Biochemist: The target is the bacterial large ribosomal subunit protein bL25.

Target sequence: MDIIKLNAQPRQETGKGAARSLRRAGRIPAVLYGANIESRPLSVSIQELERMFNNPQYTRGLINLAVEDSGNRRQTVMIKEFQRDPVKDHYLHIDFYEIKMDQKISVMVPVTTTGTSNGVEEGGILQIIRRELEVYCLPANIPEQIEIDITSLEMGDSVHVSEVPLPENVEIPYEVDFTILTVVSPKMEETEEEVLEEEGLEEGAEGEGEETESGDEAEE

Starting binder: GKKYEILYESENLFGFRVKRENLKELLKEFAEEAKEEGEESDVFIYPDGSSLAYDFYLYDPEEDDPEEYLDEETIDEVYKEFEDPDEFNVVIQR

Predicted complex (target, then binder):
Amino acid sequence: MDIIKLNAQPRQETGKGAARSLRRAGRIPAVLYGANIESRPLSVSIQELERMFNNPQYTRGLINLAVEDSGNRRQTVMIKEFQRDPVKDHYLHIDFYEIKMDQKISVMVPVTTTGTSNGVEEGGILQIIRRELEVYCLPANIPEQIEIDITSLEMGDSVHVSEVPLPENVEIPYEVDFTILTVVSPKMEETEEEVLEEEGLEEGAEGEGEETESGDEAEE
Amino acid sequence: GKKYEILYESENLFGFRVKRENLKELLKEFAEEAKEEGEESDVFIYPDGSSLAYDFYLYDPEEDDPEEYLDEETIDEVYKEFEDPDEFNVVIQR
């Protein structure tokens, strides 16, 4: 789990023409901002960015941004927004946001499950209601994911936010103990009731239809 | 009395608040630990309340030279770069 270095260059020109010129040169436009600084236009190498994304140590999203080969100076940031053209598979724009390592931040962390639910093995369906949870912690304590062991869940069981196992020094702030995931039964009774209802409509249609339904209305 | 305050300890990131006069000693202590274990170690030094770091290696096992990564010039650059702060936040990465 590492803070990853990424090189950036300041840029003076902005706009569509400058952005297209950067992309032709193998760079993507970026902006750096924070709570107490004005936005600063930058560019980053597409190749270097792809290398960072493929780095297995890039797990918490912590980046030390080296602007214009500034020697040993680095701006600690996270990616706030990353824009990509899904049709052309082109990188469009990156927003970097400054972070302070000694201040807690709120971040969305993906939820994953471990094990195989007893209820799912019996034919239940795992329904994940919240795929991400907002955590509040120091940047160094950001978990890669929130793992929930579902092995003991039976059909009809749920996991609520209060039951989520959290690493030390990580909080999930909540006011309502909402559901994260549940194991629901397939609608077997509803399917049987649906069949019986169709047969009951035939029987009800015979009862009512002998008097009213099929011959009576001729609706369909 | 302690010479530094522990802010956090995670799997491979260790955060400290340290007074200026104790910075060199803290860095030497962790550099010696990294050397003893043969493990690569980086350091990021922030003035208090900053997101701007000064970073360098405490120990790099890939270097063949027995270099001292904590020379006086590097420490002086940290003091100069951040206008001589009284305290630092130090993050050690392993």
């Amino acid at each position: 789990m590492d803070i990853i270095k990424l090189n950036a260059q300041p840029r003076q020109e902005t706009g569509k023409g400058a952005a297209r010129s950067l992309r032709r040169a193998g760079r993507i436009p970026a902006v750096l901002y924070g709570a107490n600084i004005e936005s600063r236009p930058l560019s980053v190498s597409i190749q270097e960015l792809e290398r960072m994304f493929n780095n297995p140590q890039y797990t918490r999203g912590l980046i030390n941004l080296a602007v214009e080969d500034s020697g040993n100076r680095r701006q600690t940031v996270m990616i706030k927004e990353f824009q990509r053209d899904p049709v052309k598979d082109h990188y469009l724009h990156i927003d970097f946001y400054e972070i302070k390592m000694d201040q807690k931040i709120s971040v969305m962390v993906p939820v994953t499950t471990t094990g195989t639910s007893n209820g799912v093995e019996e034919g239940g369906i795992l329904q994940i209601i919240r795929r991400e949870l907002e955590v509040y912690c120091l940047p160094a304590n950001i978990p890669e994911q929130i793992e929930i062991d579902i092995t003991s869940l039976e059909m009809g069981d749920s996991v609520h936010v209060s039951e989520v196992p959290l690493p030390e020094n990580v909080e999930i702030p909540y006011e309502v103990d909402f559901t994260i995931l549940t194991v629901v039964s397939p609608k077997m009774e509803e399917t049987e009731e649906e069949v019986l209802e169709e047969e009951g409509l035939e029987e009800g249609a015979e009862g009512e239809g002998e008097e009213t339904e099929s011959g009576d209305e001729a609706e369909e | 009395g302690k010479k530094y305050e522990i802010l956090y300890e995670s799997e491979n990131l260790f955060g400290f608040r340290v007074k200026r006069e104790n910075l060199k000693e803290l860095l030497k202590e962790f550099a010696e630990e990294a050397k003893e274990e043969g493990e690569e170690s980086d350091v990021f030094i922030y003035p208090d309340g900053s997101s701007l770091a000064y970073d360098f290696y405490l120990y790099d096992p890939e270097e063949d030279d027995p270099e001292e990564y904590l020379d006086e010039e590097t420490i002086d650059e940290v003091y100069k770069e951040f206008e001589d702060p009284d305290e630092f936040n130090v993050v050690i990465q392993r």

Structural biologist: All structures and binding effects here are model predictions, so experiments might show something different.

Biochemist: What happens when binder glycine 49 goes to leucine and tyrosine 54 to threonine?

Structural biologist: The pair is predicted to be severely damaging. In the starting design, our baseline, loop residue Gly49 hydrogen-bonds through its backbone to target Lys100, and Tyr54 rests against target Asn72. The variant cannot be placed reliably, so neither replacement can be singled out.

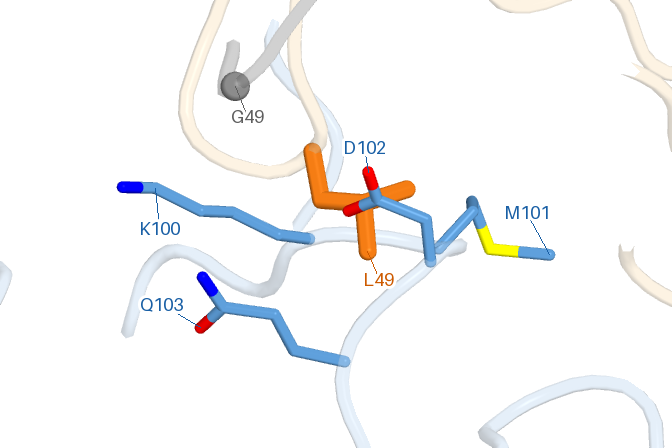
Glycine 49 to leucine, overlaid on the baseline pose near target Lys100 and Asp102, with the old side chain gray, the new one orange and target residues blue. These views use one predicted model apiece and draw its polar contacts as dashes; only those that persist from model to model count as bonds in the text.

Biochemist: And leucine 13 to phenylalanine with serine 51 to glycine?

Structural biologist: Computed binding falls sharply. Binder Leu13 lies against target Ile3 and Ala140, while Ser51 hydrogen-bonds to target Gln75, Thr76 and Glu98. Glycine removes a hydroxyl and phenylalanine adds bulk; either might explain why no dependable pose emerges.

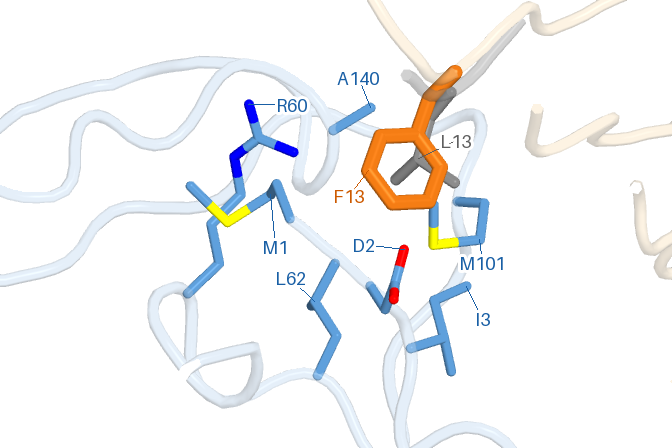
Leucine 13 to phenylalanine, overlaid on the baseline pose near target Ile3 and Ala140.

Biochemist: What about arginine 17 to glutamine with glycine 49 to aspartate?

Structural biologist: That is expected to hurt badly, leaving the binding geometry uncertain. Glutamine cannot keep binder Arg17's salt bridge to target Asp102, and aspartate may strain a loop suited to glycine. Their effects cannot be separated.

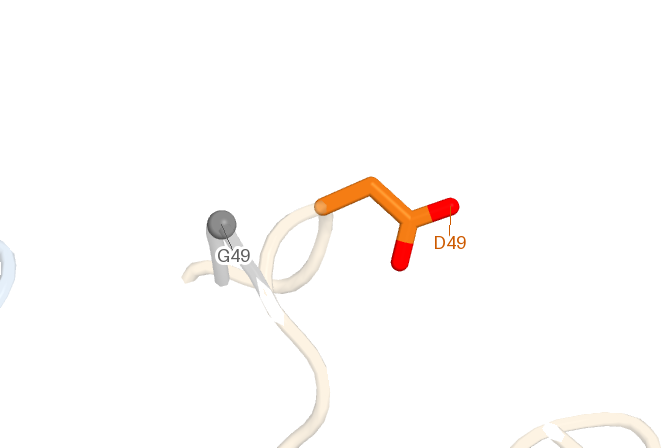
Glycine 49 to aspartate, overlaid on the baseline pose, with no target residue close enough to draw.

Biochemist: Suppose alanine 53 goes to aspartate and glutamate 81 to valine.

Structural biologist: Predicted binding drops steeply, with no trustworthy pose. Binder Ala53, in the fourth strand, pairs backbone to backbone with target Arg74, and helical Glu81 forms a salt bridge with target Arg73. Aspartate generally suits strands poorly, and valine gives up the charge, so both are suspects.

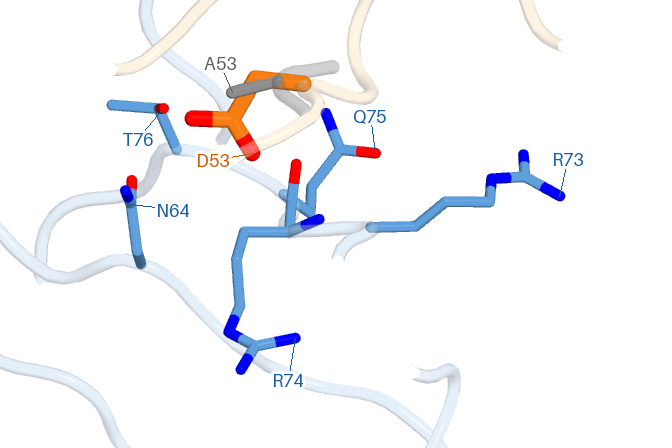
Alanine 53 to aspartate, overlaid on the baseline pose near target Arg73, Arg74 and Gln75.

Biochemist: How does alanine 53 to glutamine fare alone?

Structural biologist: It is predicted to be very damaging, and the complex becomes uncertain. Glutamine could in principle keep the backbone bond to target Arg74, so I infer that its side chain fits poorly beside the paired strands.

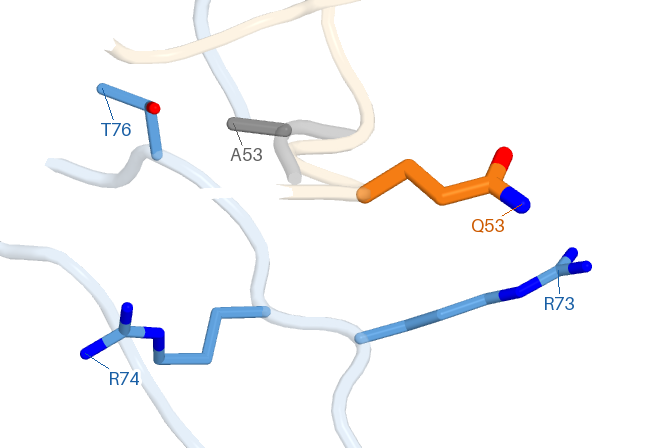
Alanine 53 to glutamine, with target Arg73, Arg74 and Thr76.

Biochemist: And phenylalanine 44 to leucine?

Structural biologist: Computed binding goes down. From the binder's third strand, Phe44 reaches target Ile3 and Asn64, whereas the smaller leucine reaches only Asn64. Binder Tyr46 also loses its hydrogen bond to target Thr76, and Leu52 its contact with target Gln75. Reaching the hydrophobic Ile3 may matter.

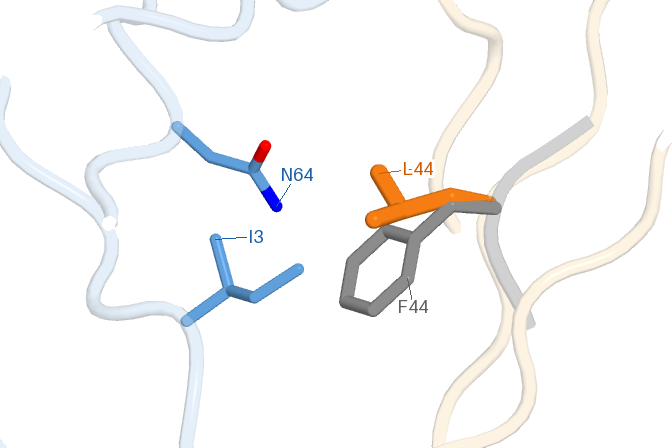
Phenylalanine 44 to leucine, with target Ile3 and Asn64.

Biochemist: What if phenylalanine 44 goes to methionine, along with alanine 53 to methionine?

Structural biologist: The combination is predicted to be tolerated, with no clear gain, so the baseline stays. Binder Met44 touches target Ile3 but not Asn64. Met53 keeps the backbone pairing and lies against target Asn64, Arg74 and Gln75. Position 53 can therefore hold a longer side chain, at least alongside Met44.

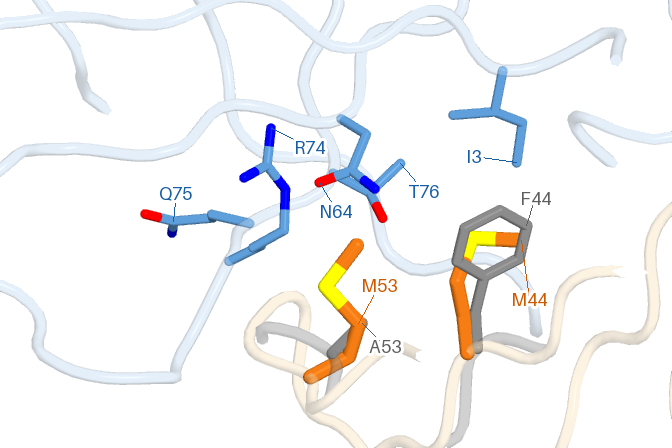
Alanine 53 to methionine and phenylalanine 44 to methionine, with target Ile3, Asn64 and Arg74.

Biochemist: How about leucine 13 to arginine with asparagine 89 to threonine?

Structural biologist: This step is expected to hurt. Binder Arg13 hydrogen-bonds to the backbones of target Met1 and Ala140 but abandons Ile3. Thr89 touches target Asp102 without asparagine's hydrogen bond, and binder Asn12 loses its bond to target Asp2. The new bonds apparently fail to repay these losses.

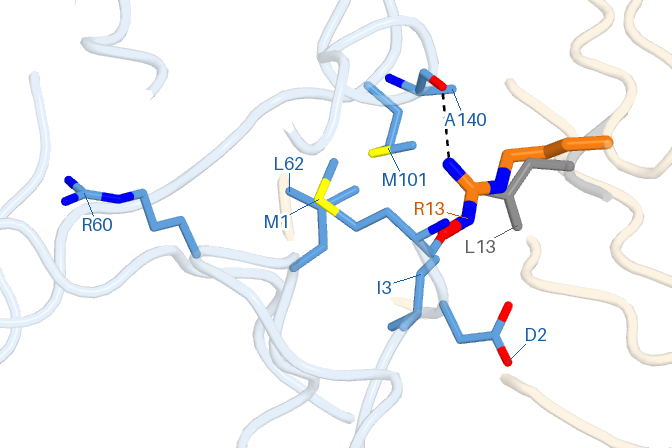
Leucine 13 to arginine, with target Met1, Ile3 and Ala140.

Biochemist: What does alanine 53 to tyrosine do?

Structural biologist: Computed binding plunges, and no reliable arrangement emerges. A rigid ring may not fit beside target Arg74 where flexible methionine could, though bulk alone would not explain the glutamine result.

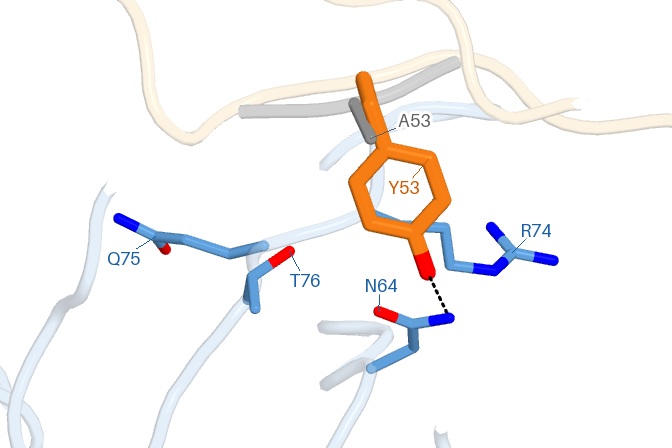
Alanine 53 to tyrosine, with target Asn64, Arg74 and Gln75.

Biochemist: And serine 10 to asparagine?

Structural biologist: That replacement is predicted to be advantageous and enters the baseline. In this binder loop, serine simply touches target Ala140, while the longer asparagine hydrogen-bonds to its backbone, a plausible source of the gain. Elsewhere, binder Leu7 picks up target Asp102, and Phe44 loses contact with target Asn64.

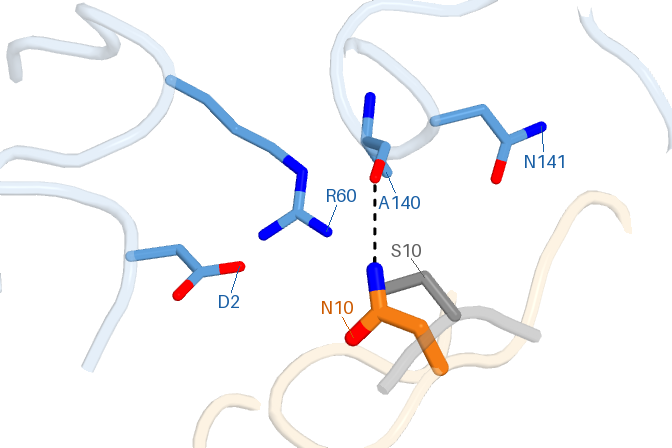
Serine 10 to asparagine, with target Asp2, Ala140 and Asn141.

Biochemist: What comes of tyrosine 46 to threonine with glutamine 93 to phenylalanine?

Structural biologist: Together they are expected to hurt greatly, and the pose becomes unreliable. Binder Tyr46 hydrogen-bonds to target Thr76 and covers Met101, while Gln93 bonds to the backbone of target Asp2 and Ile3. Threonine lacks the reach and phenylalanine the polar group, so either could be responsible.

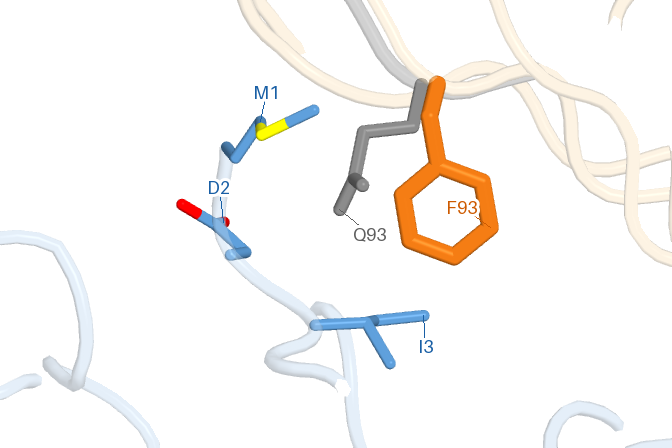
Glutamine 93 to phenylalanine, overlaid on the baseline pose near target Met1, Asp2 and Ile3.

Biochemist: And serine 51 to asparagine?

Structural biologist: Predicted binding goes down. Binder Ser51's hydrogen bonds to target Gln75, Thr76 and Glu98 disappear, and asparagine only grazes the surface. Binder Tyr46 and Leu52 lose contacts too. The site seems to need serine's compact hydroxyl, which would also fit the earlier glycine variant.

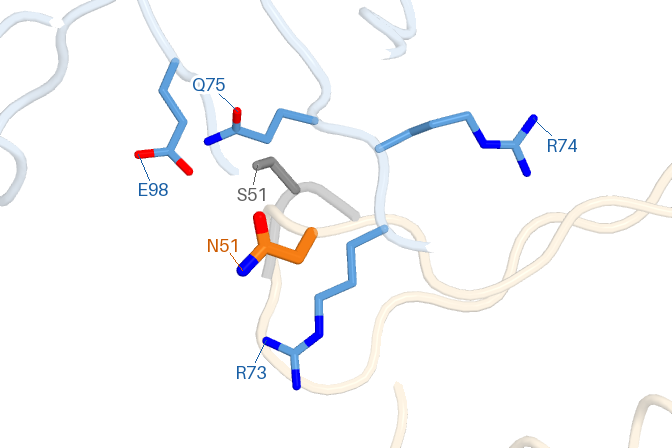
Serine 51 to asparagine, with the old binder overlaid on the new pose near target Gln75 and Glu98.

Biochemist: How do tyrosine 8 to phenylalanine and glutamate 68 to arginine fare?

Structural biologist: Computed binding is essentially unchanged, and neither is kept. In the binder's first strand, phenylalanine covers target Met101, Leu138 and Ala140 just as tyrosine does, suggesting the hydroxyl is dispensable. Loop position 68 makes no lasting target contact with either charge.

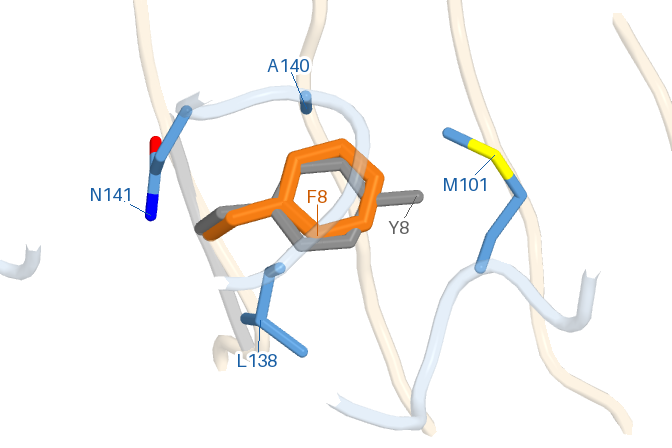
Tyrosine 8 to phenylalanine, with target Met101, Leu138 and Ala140.

Biochemist: What about glutamate 40 to lysine with aspartate 48 to valine?

Structural biologist: This step is expected to help, and both replacements join Asn10 in the baseline. Binder Asp48 sits near the like-charged target Asp102. Valine only brushes that residue, and neighbouring Gly49 gains a backbone hydrogen bond to it. Relief of repulsion is plausible, but position 40 may contribute despite having no steady target contact before or after.

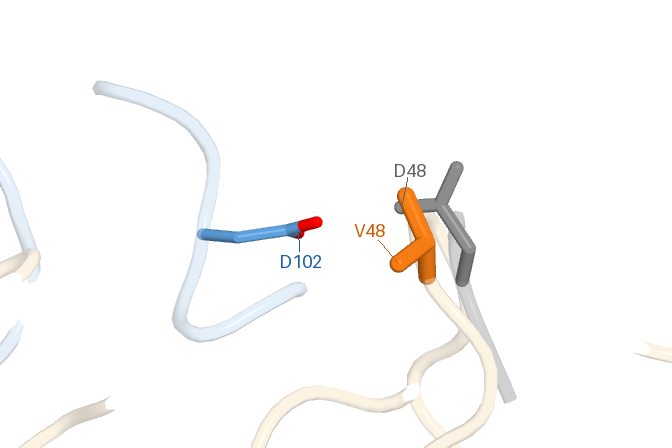
Aspartate 48 to valine, with target Asp102.

Biochemist: And tyrosine 8 to isoleucine?

Structural biologist: It is predicted to be tolerated, without improving on the baseline. Isoleucine keeps target Ala140 but loses Met101 and Leu138. Contacts gained between binder Phe44 and target Lys5, and binder Leu52 and target Gln75, may compensate.

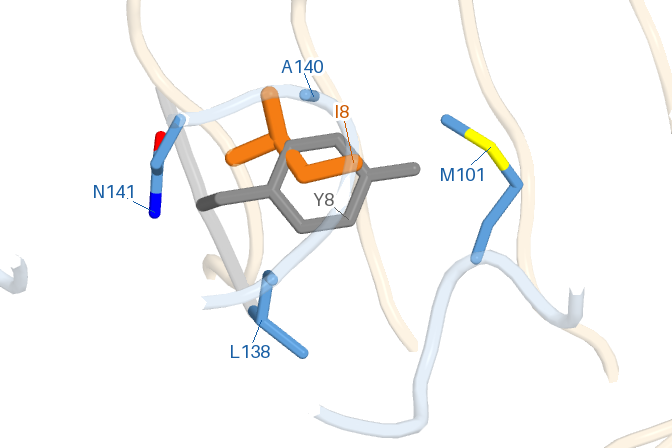
Tyrosine 8 to isoleucine, with target Met101, Leu138 and Ala140.

Biochemist: What happens with alanine 53 to lysine?

Structural biologist: Computed binding goes far down, with no credible pose. Lysine would bring positive charge near target Arg74. Since aspartate, glutamine and tyrosine variants also fare poorly, the broader inference is that this position dislikes polar or charged groups.

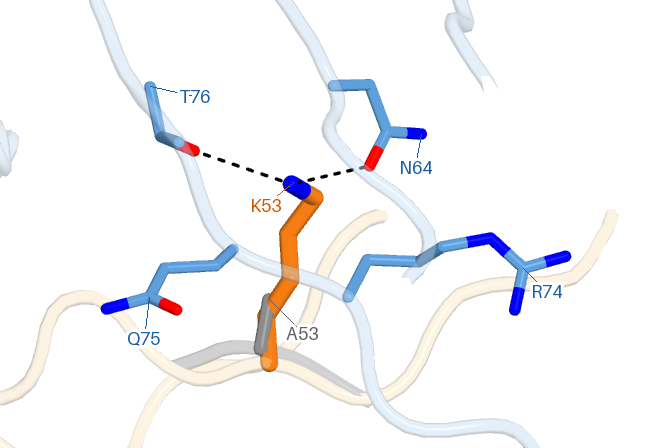
Alanine 53 to lysine, with target Asn64, Arg74 and Gln75.

Biochemist: And leucine 52 to glutamate with aspartate 55 to tryptophan?

Structural biologist: Predicted binding holds about level, so the baseline stands. Binder Glu52 adds a salt bridge to target Arg73. Trp55 gives up the one to target Arg74 but still lies against it and keeps the backbone bonds to target Asn72. The changes may offset each other.

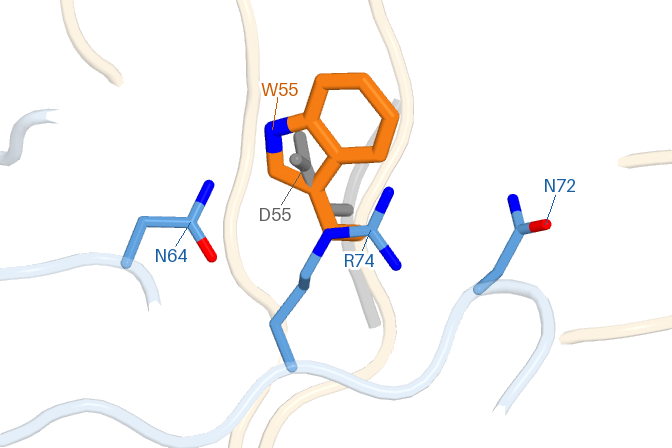
Aspartate 55 to tryptophan, with target Asn64, Asn72 and Arg74.

Biochemist: Which design comes out best overall?

Structural biologist: The one carrying serine 10 to asparagine, glutamate 40 to lysine and aspartate 48 to valine. It is predicted to bind far better than the start, with a confidently modelled interface.

Final binder: GKKYEILYENENLFGFRVKRENLKELLKEFAEEAKEEGEKSDVFIYPVGSSLAYDFYLYDPEEDDPEEYLDEETIDEVYKEFEDPDEFNVVIQR

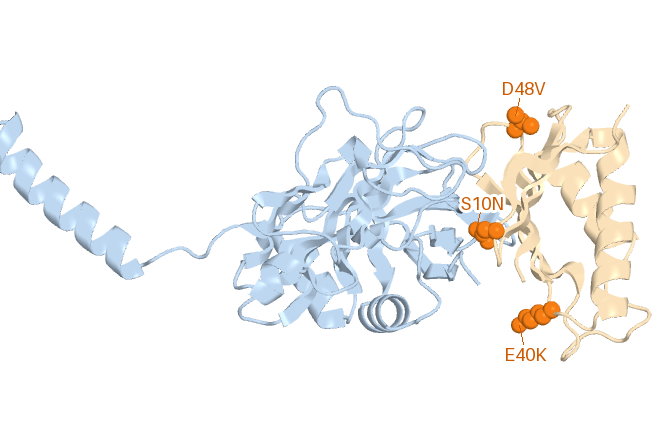
The whole final complex, with the target pale blue, the binder pale orange and side chains that differ from the start as orange spheres.

Biochemist: So what does this target want from a binder?

Structural biologist: The predictions favor backbone pairing of binder positions 51, 53 and 55 with target Thr76, Arg74 and Asn72, with serine at 51 and alanine at 53, or methionine alongside Met44. They favor hydrophobic side chains at 13 and 44 that reach target Ile3, asparagine at 10 for the target's Ala140 backbone, and acidic partners such as binder Glu81 and Asp55 for target Arg73 and Arg74.

Around target Asp102, the favored design has Arg17, Asn89, Gly49 and an uncharged residue at 48. It also retains Tyr46 and Gln93, although evidence for all these positions comes from paired replacements. Position 8 accepts several hydrophobic shapes. The predictions argue against polar or charged side chains at 53, leucine at 44, asparagine at 51 and, more tentatively, negative charge beside target Asp102.